# Substitutions in a nanobody against a Bacillus DUF2283 protein

The nanobody covers a surface of strands and adjoining loops on a DUF2283 domain-containing protein from Bacillus, where aromatic side chains lie among acidic ones. All structures and outcomes here are computed predictions, with no measured affinity behind them.

Target sequence: MKNRITFDKTANFGYIYVFNKKYKYQIKETEELEANELIALDIDRENKIVGLEVFGEEAIYIKNNEISQMYKQIDGSYYFLLVDKPVKSSSIFLGIEFLFENEDYTNFIGYKILDNEKYKKEHLN

Starting nanobody: QLQLVESGGGLVQAGGSMRLSCAASRNLDDYKVGWHRQAPGKQRELVAKIANKKTFYADSVKGRFTISRDNTKNTVYLQMNSLKVEDTAVYYCAAWDYGGRLAYWGQGTQVTVSS

Modelled complex:
Amino acid sequence: MKNRITFDKTANFGYIYVFNKKYKYQIKETEELEANELIALDIDRENKIVGLEVFGEEAIYIKNNEISQMYKQIDGSYYFLLVDKPVKSSSIFLGIEFLFENEDYTNFIGYKILDNEKYKKEHLN
Amino acid sequence: QLQLVESGGGLVQAGGSMRLSCAASRNLDDYKVGWHRQAPGKQRELVAKIANKKTFYADSVKGRFTISRDNTKNTVYLQMNSLKVEDTAVYYCAAWDYGGRLAYWGQGTQVTVSS
Repeated sequence: MKNRITFDKTANFGYIYVFNKKYKYQIKETEELEANELIALDIDRENKIVGLEVFGEEAIYIKNNEISQMYKQIDGSYYFLLVDKPVKSSSIFLGIEFLFENEDYTNFIGYKILDNEKYKKEHLN
Repeated sequence: QLQLVESGGGLVQAGGSMRLSCAASRNLDDYKVGWHRQAPGKQRELVAKIANKKTFYADSVKGRFTISRDNTKNTVYLQMNSLKVEDTAVYYCAAWDYGGRLAYWGQGTQVTVSS
């Protein structure tokens, strides 16, 4: 299960799969994150975020990232973290908190699962 | 395989306009489409994209550039107005699926904006 992150080196274009292969879905739309338009969200018919498109400089921490386990549990919450850096800003959408290194919502470092009903643990790792 | 061919680039004076075209070898309905650019010595950057009829623009081009598509011609357009010298780059047409695993690129078309 090492294909949770893909990266197109030529385009600085990364993709992150939110769910493991057990969760089946149909994408209904893609919506840019209001806080940072270089992050776009693939949203399924149940209004769950199933994938992230990460473009340009926001993909800097995705490059050559290989993860054996997608999520860590910290204080009872599931986190996906590309890098261990302080969070200075965040934006919440559809039960996920998107985490940024800078106060202006740049330098994407990962996200925290807030809605455990939308994002059930058996579908995460 | 999906093939993308850009056209319409060239030389233009600052303040001018130019329209780029991207012809696809087949239907693009199941793809997100967009334009990227790469200036000398810089990394390639997203300029504009269409996904499910929604458009997105990089801050540097908002209000000046317009992306559109013609579904009957399998063609994507980039209208560039109020061009600046810093818009000088090779412009690439791109298409990728909603799972993000496959991306197709054109070979690029040079846009040069002179003062």

Numbering is sequential along each chain, not by an antibody scheme. Residues belong to the nanobody unless marked as the target's. Each mutant is made from the working design, the best so far.

## K32→Q, W96→K, G99→I, A103→N

K32 in CDR1 forms salt bridges with target D42 and E53. In CDR3, W96 contacts target F13 and E53, the G99 backbone hydrogen-bonds to target Y17, and A103 grazes target D8.

As a result of these substitutions, predicted affinity is lost, and the starting design stays. No reliable pose emerges, so the cause is unclear.

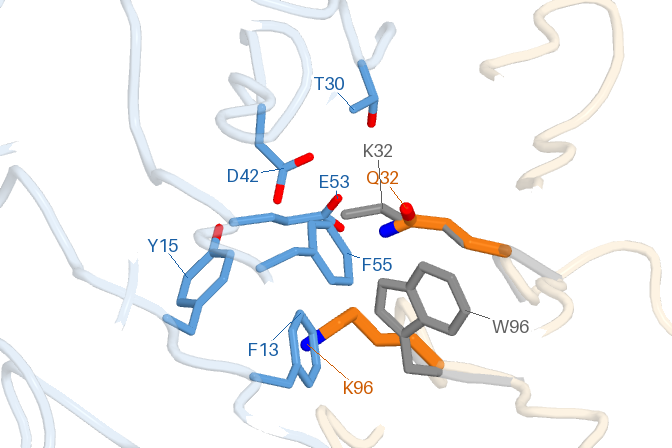
K32→Q and W96→K, laid onto the earlier pose near target F13, D42 and E53, with old side chains gray, new ones orange and target residues blue. Here and below, any dashes link polar atoms that lie close in one sampled model; the text counts only contacts that most of the models share.

## L28→I, R101→L

L28 in CDR1 has no steady contact, while R101 in CDR3 rests on and hydrogen-bonds to target Y17.

Predicted binding moves upward, and both substitutions are kept. I28 remains out of contact, but L101 lies against target F7, D8, F13, G14 and Y15. Leucine plausibly suits this aromatic patch, although its effect is not isolated.

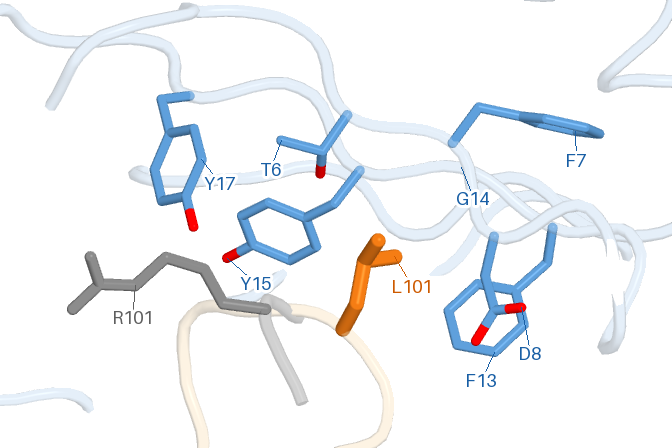
R101→L among target F7, F13, Y15 and Y17.

## N52→R, F56→Y, L101→K, L102→G

In CDR2, N52 hydrogen-bonds to the target backbone at K28 and T30, and F56 rests on target E32 and E37. L101 occupies the aromatic patch, and L102 has no steady partner.

This mutant's modelled affinity decreases, so it is dropped. Its placement is uncertain, but lysine at 101 may bring charge into a poorly suited patch.

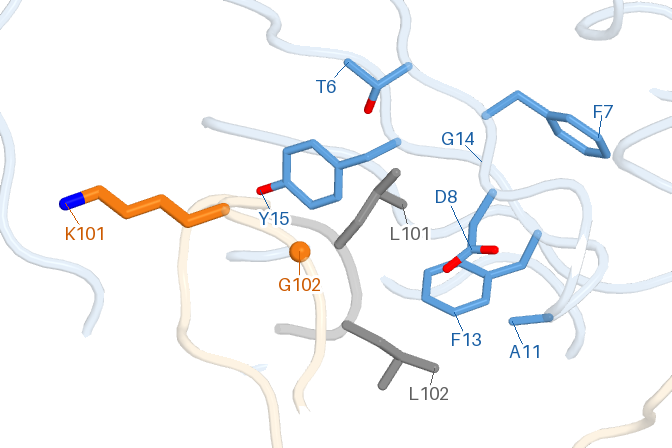
L101→K and L102→G, laid onto the earlier pose near target F7, F13 and Y15.

## K32→I, A51→N, W96→F

K32 bonds to target T30, D42 and E53, W96 hydrogen-bonds to target E53, and A51 in CDR2 brushes target T30.

Against the working design, this mutant is predicted to lose heavily on binding and is set aside. There is no dependable pose. Polar bonds may be removed without compensation.

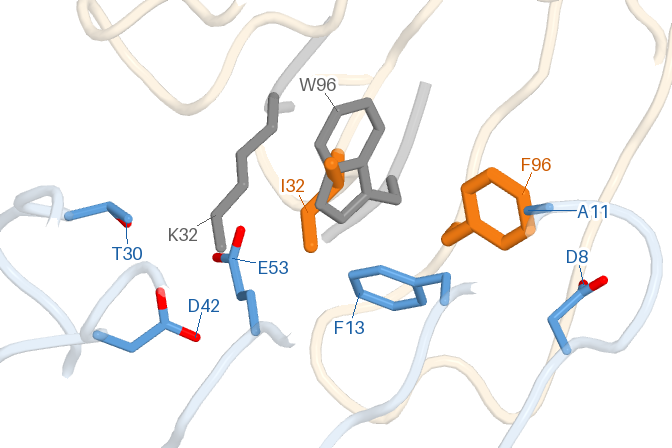
K32→I and W96→F near target F13, D42 and E53.

## F56→G, Y98→F, G100→D

F56 lies on target E32 and E37. In CDR3, Y98 meets target I27, and G100 skims target Y15, Y17 and D42.

Calculations indicate that these substitutions strongly disfavor complex formation, and none is kept. The geometry is unresolved, though aspartate could repel target D42, and glycine removes the ring at 56.

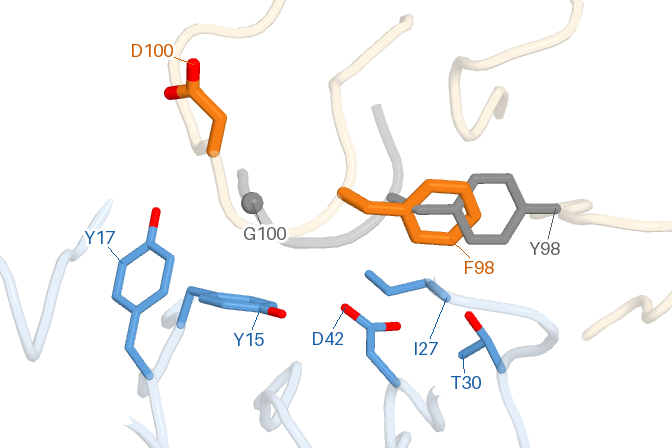
Y98→F and G100→D near target Y17, I27 and D42.

## N52→Y, F56→M, Y98→V

N52 holds the target backbone, F56 contacts target E32 and E37, and Y98 leans on target I27.

With these substitutions, much predicted affinity is lost, and the working design stands. Losing the N52 hydrogen bonds may contribute, but no trustworthy structure confirms this.

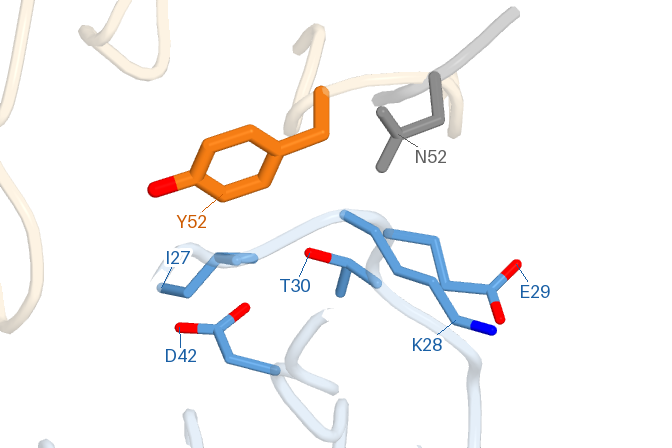
N52→Y beside target K28, E29 and T30.

## A51→N, F56→Y, L101→T, A103→I

A51 just reaches target T30, F56 rests on target E32 and E37, and L101 covers the aromatic patch. A103 has no steady contact.

The direction for predicted binding is upward, and all four carry forward. N51 hydrogen-bonds to target E32 and the target T30 backbone, Y56 meets target L38, T101 hydrogen-bonds to target T6, and I103 presses on target F13. Replacing two alanines probably fills unused space, though K49 loses its salt bridge to target E53.

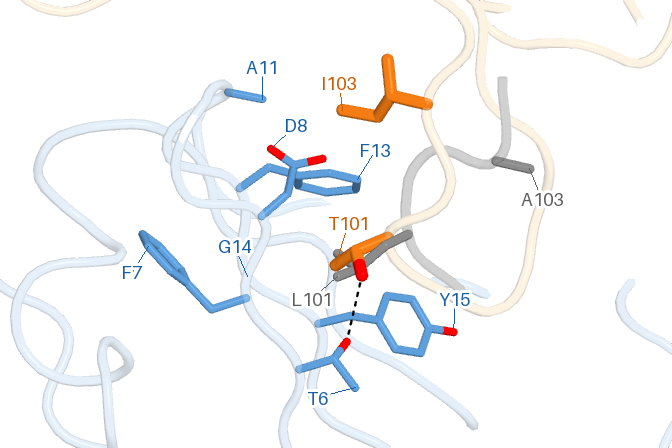
L101→T and A103→I near target T6, F13 and Y15.

## K32→I, W96→F, Y98→P

K32 still pairs with target D42 and E53, W96 contacts target F13, E53 and F55, and Y98 spans target I27, E29 and T30.

The mutant's computed affinity increases greatly, making it the working design. I32 sits against target T30 and F55, F96 against target A11, F13 and F55, and P98 against target I27. Hydrophobic packing appears to replace polar bonds. K32→I and W96→F appear earlier in a losing mutant, so their value may depend on P98 or the intervening substitutions.

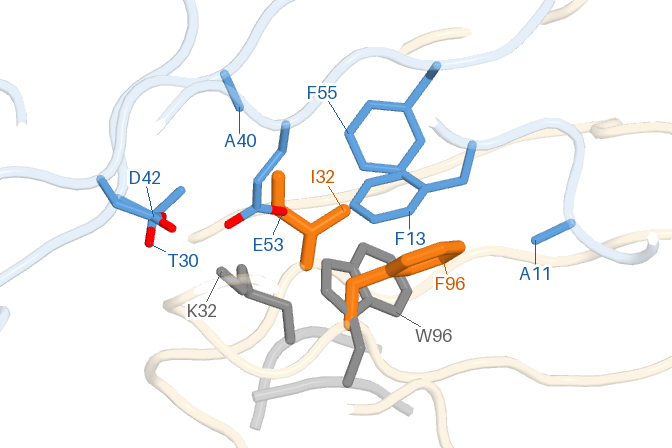
K32→I and W96→F near target A11, F13, T30 and F55.

## N51→H, G99→L, G100→F

N51 hydrogen-bonds to target E32, and the G99 backbone to target Y17 and D42. G100 lightly touches target Y15, Y17 and D42.

Against the working design, this mutant is expected to lose badly on binding and is discarded. The pose shifts: H51 bonds to target T30, D42 and E53, L99 and F100 find no steady partners, and K49 loses its salt bridge to target E32. The glycines may allow a close approach that bulky residues prevent.

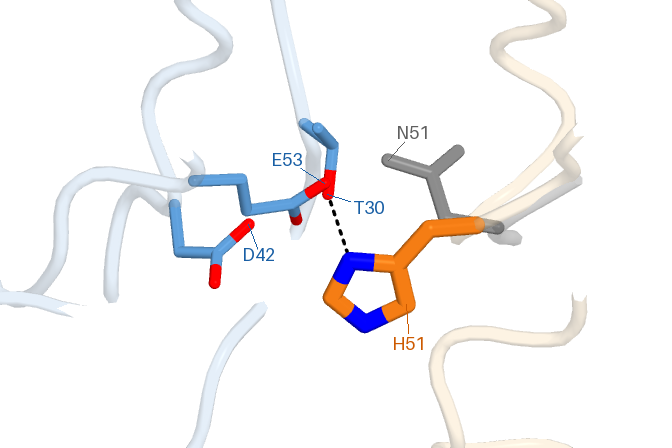
N51→H near target T30, D42 and E53, with the old binder laid onto the new pose.

## D29→S, D97→E, T101→L

D29 in CDR1 lacks a steady contact. In CDR3, D97 grazes target E53 and T101 grazes target Y17.

Calculations indicate that these substitutions favor complex formation, and they are kept. No new residue touches the target steadily, so contacts do not explain the gain. Less negative charge facing an acidic surface might help.

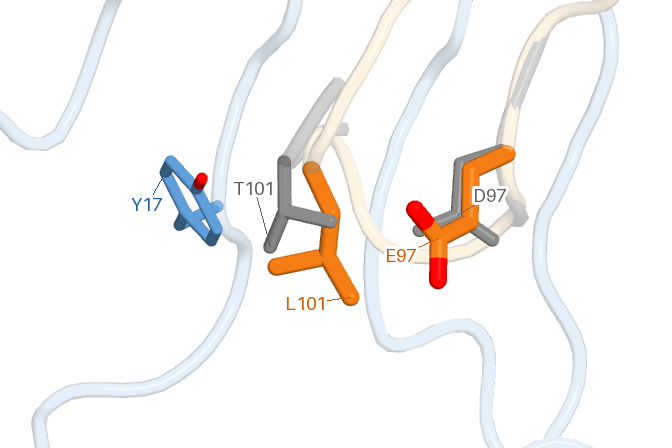
T101→L and D97→E, shown with target Y17.

## Y56→H, F96→T

Y56 lies on target E37 and L38, and F96 on target A11, F13 and F55.

As a result of this pair, much predicted affinity is lost, and neither is retained. H56 keeps its partners and adds a hydrogen bond to target E37, while T96 reaches only target F13. Threonine is probably too small to replace the ring.

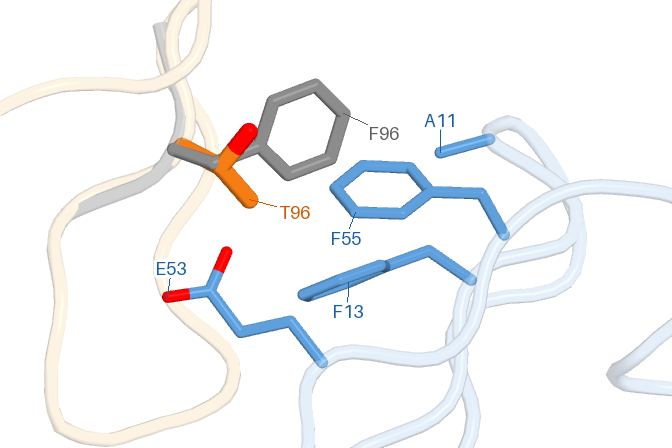
F96→T near target A11, F13 and F55.

## D30→L, I32→W

In CDR1, D30 brushes target T30, and I32 rests on target T30 and F55.

Predicted binding heads sharply downward, so the working design stays. L30 makes only glancing contact. W32 adds a hydrogen bond to target T30 and reaches target E32 and A40, but K49 and N51 lose packing. The large ring may crowd these neighbors.

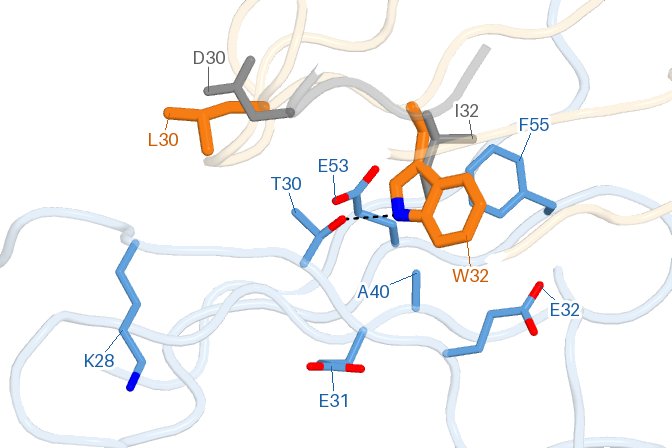
I32→W and D30→L near target K28, T30, E32 and F55.

## I32→Y, G99→W

I32 contacts target T30 and F55, and the G99 backbone hydrogen-bonds to target D42.

This mutant's modelled affinity decreases greatly, and it is dropped. It cannot be placed reliably, and either ring could be too bulky.

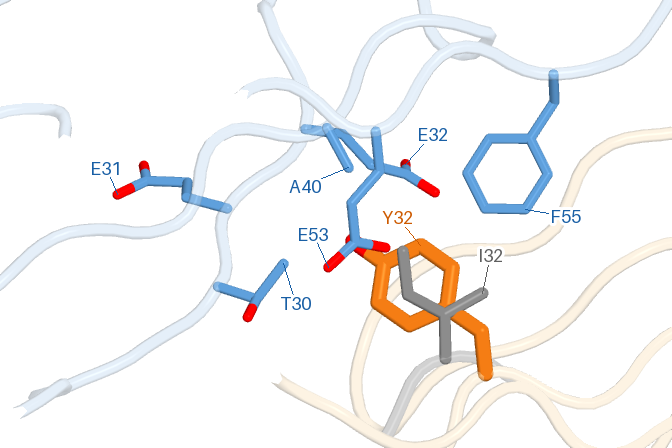
I32→Y near target T30, E32 and F55.

## K49→D, P98→R

K49 in CDR2 forms a salt bridge with target E32, bonds to the target E37 backbone, and lies along target L38 and F55. P98 touches target I27.

Against the working design, the pair is predicted to lose by a wide margin on binding and is not kept. R98 adds hydrogen bonds to target T30 and the target K28 backbone, but D49 has no steady contact. Reversing a charge beside target acids likely outweighs the added bonds.

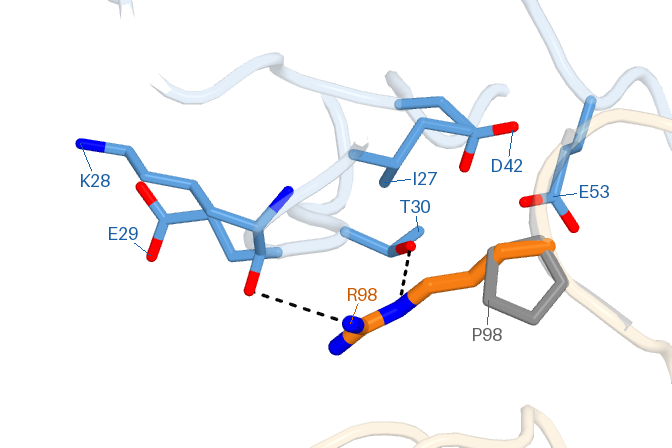
P98→R beside target I27, K28, E29 and T30.

## D30→S, I32→L, P98→G, G100→M

D30 skims target T30, I32 meets target T30 and F55, and P98 meets target I27. The G100 backbone hydrogen-bonds to target Y17.

Calculations indicate that this set strongly disfavors complex formation, and it is discarded. No pose is well defined, but changing both proline and glycine could reshape CDR3.

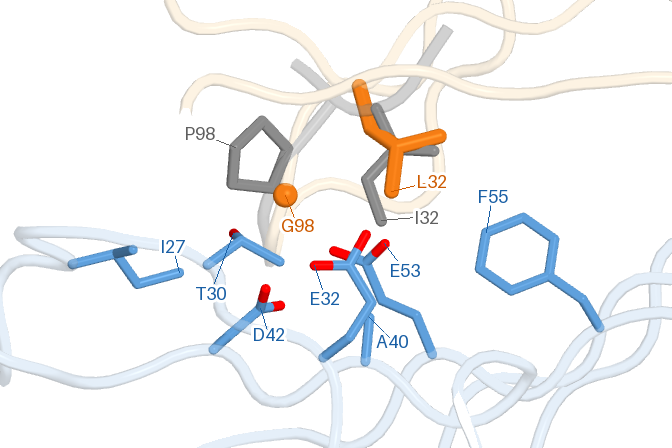
I32→L and P98→G near target I27, T30 and F55.

## I32→K, N51→H, F96→W

I32 and F96 both contact target F55, while N51 bonds to the target T30 backbone and rests on target E32.

With these substitutions, predicted affinity falls steeply, and the working design stands. K32 regains salt bridges to target D42 and E53, H51 only grazes target T30, and W96 keeps target F13 and F55 but misses target A11. The salt bridges apparently fail to repay the lost packing and hydrogen bonds.

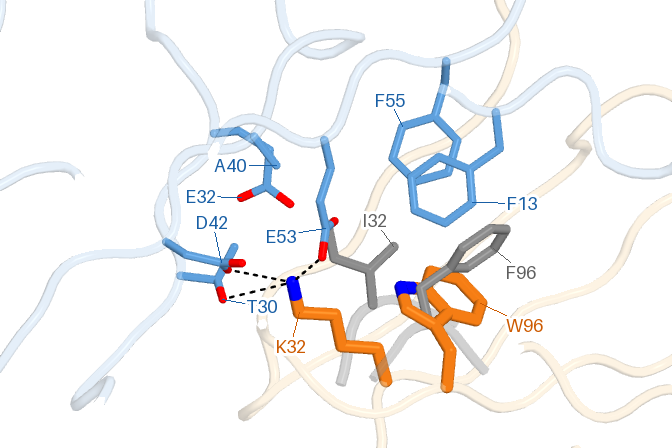
I32→K and F96→W near target F13, D42, E53 and F55.

## What this target wants from a binder

The best design overall is the one completed by D29→S, D97→E and T101→L, and it is predicted to bind far better than the start.

Final nanobody: QLQLVESGGGLVQAGGSMRLSCAASRNISDYIVGWHRQAPGKQRELVAKINNKKTYYADSVKGRFTISRDNTKNTVYLQMNSLKVEDTAVYYCAAFEPGGLLIYWGQGTQVTVSS

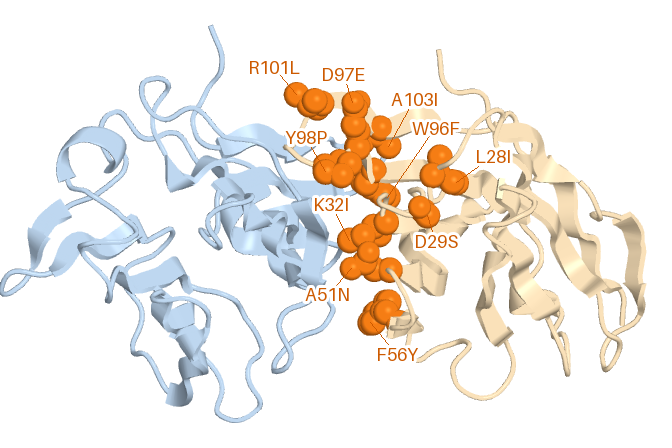
The final complex, with the target pale blue, the binder pale orange and side chains that differ from the start as orange spheres.

The predictions favor hydrophobic side chains around target F13 and F55, supplied by I32, F96 and I103, with P98 on target I27. Near target T30, E32, E37 and L38, they favor a positive K49, a hydrogen-bonding N51 and an aromatic Y56. Glycines at 99 and 100 offer backbone bonds to target D42 and Y17.

They disfavor mutants with large rings or a restored lysine at 32, an acid at 49, histidine at 51, threonine at 96, or larger residues at 99 and 100. Because the substitutions come in groups, each single-position preference remains an inference.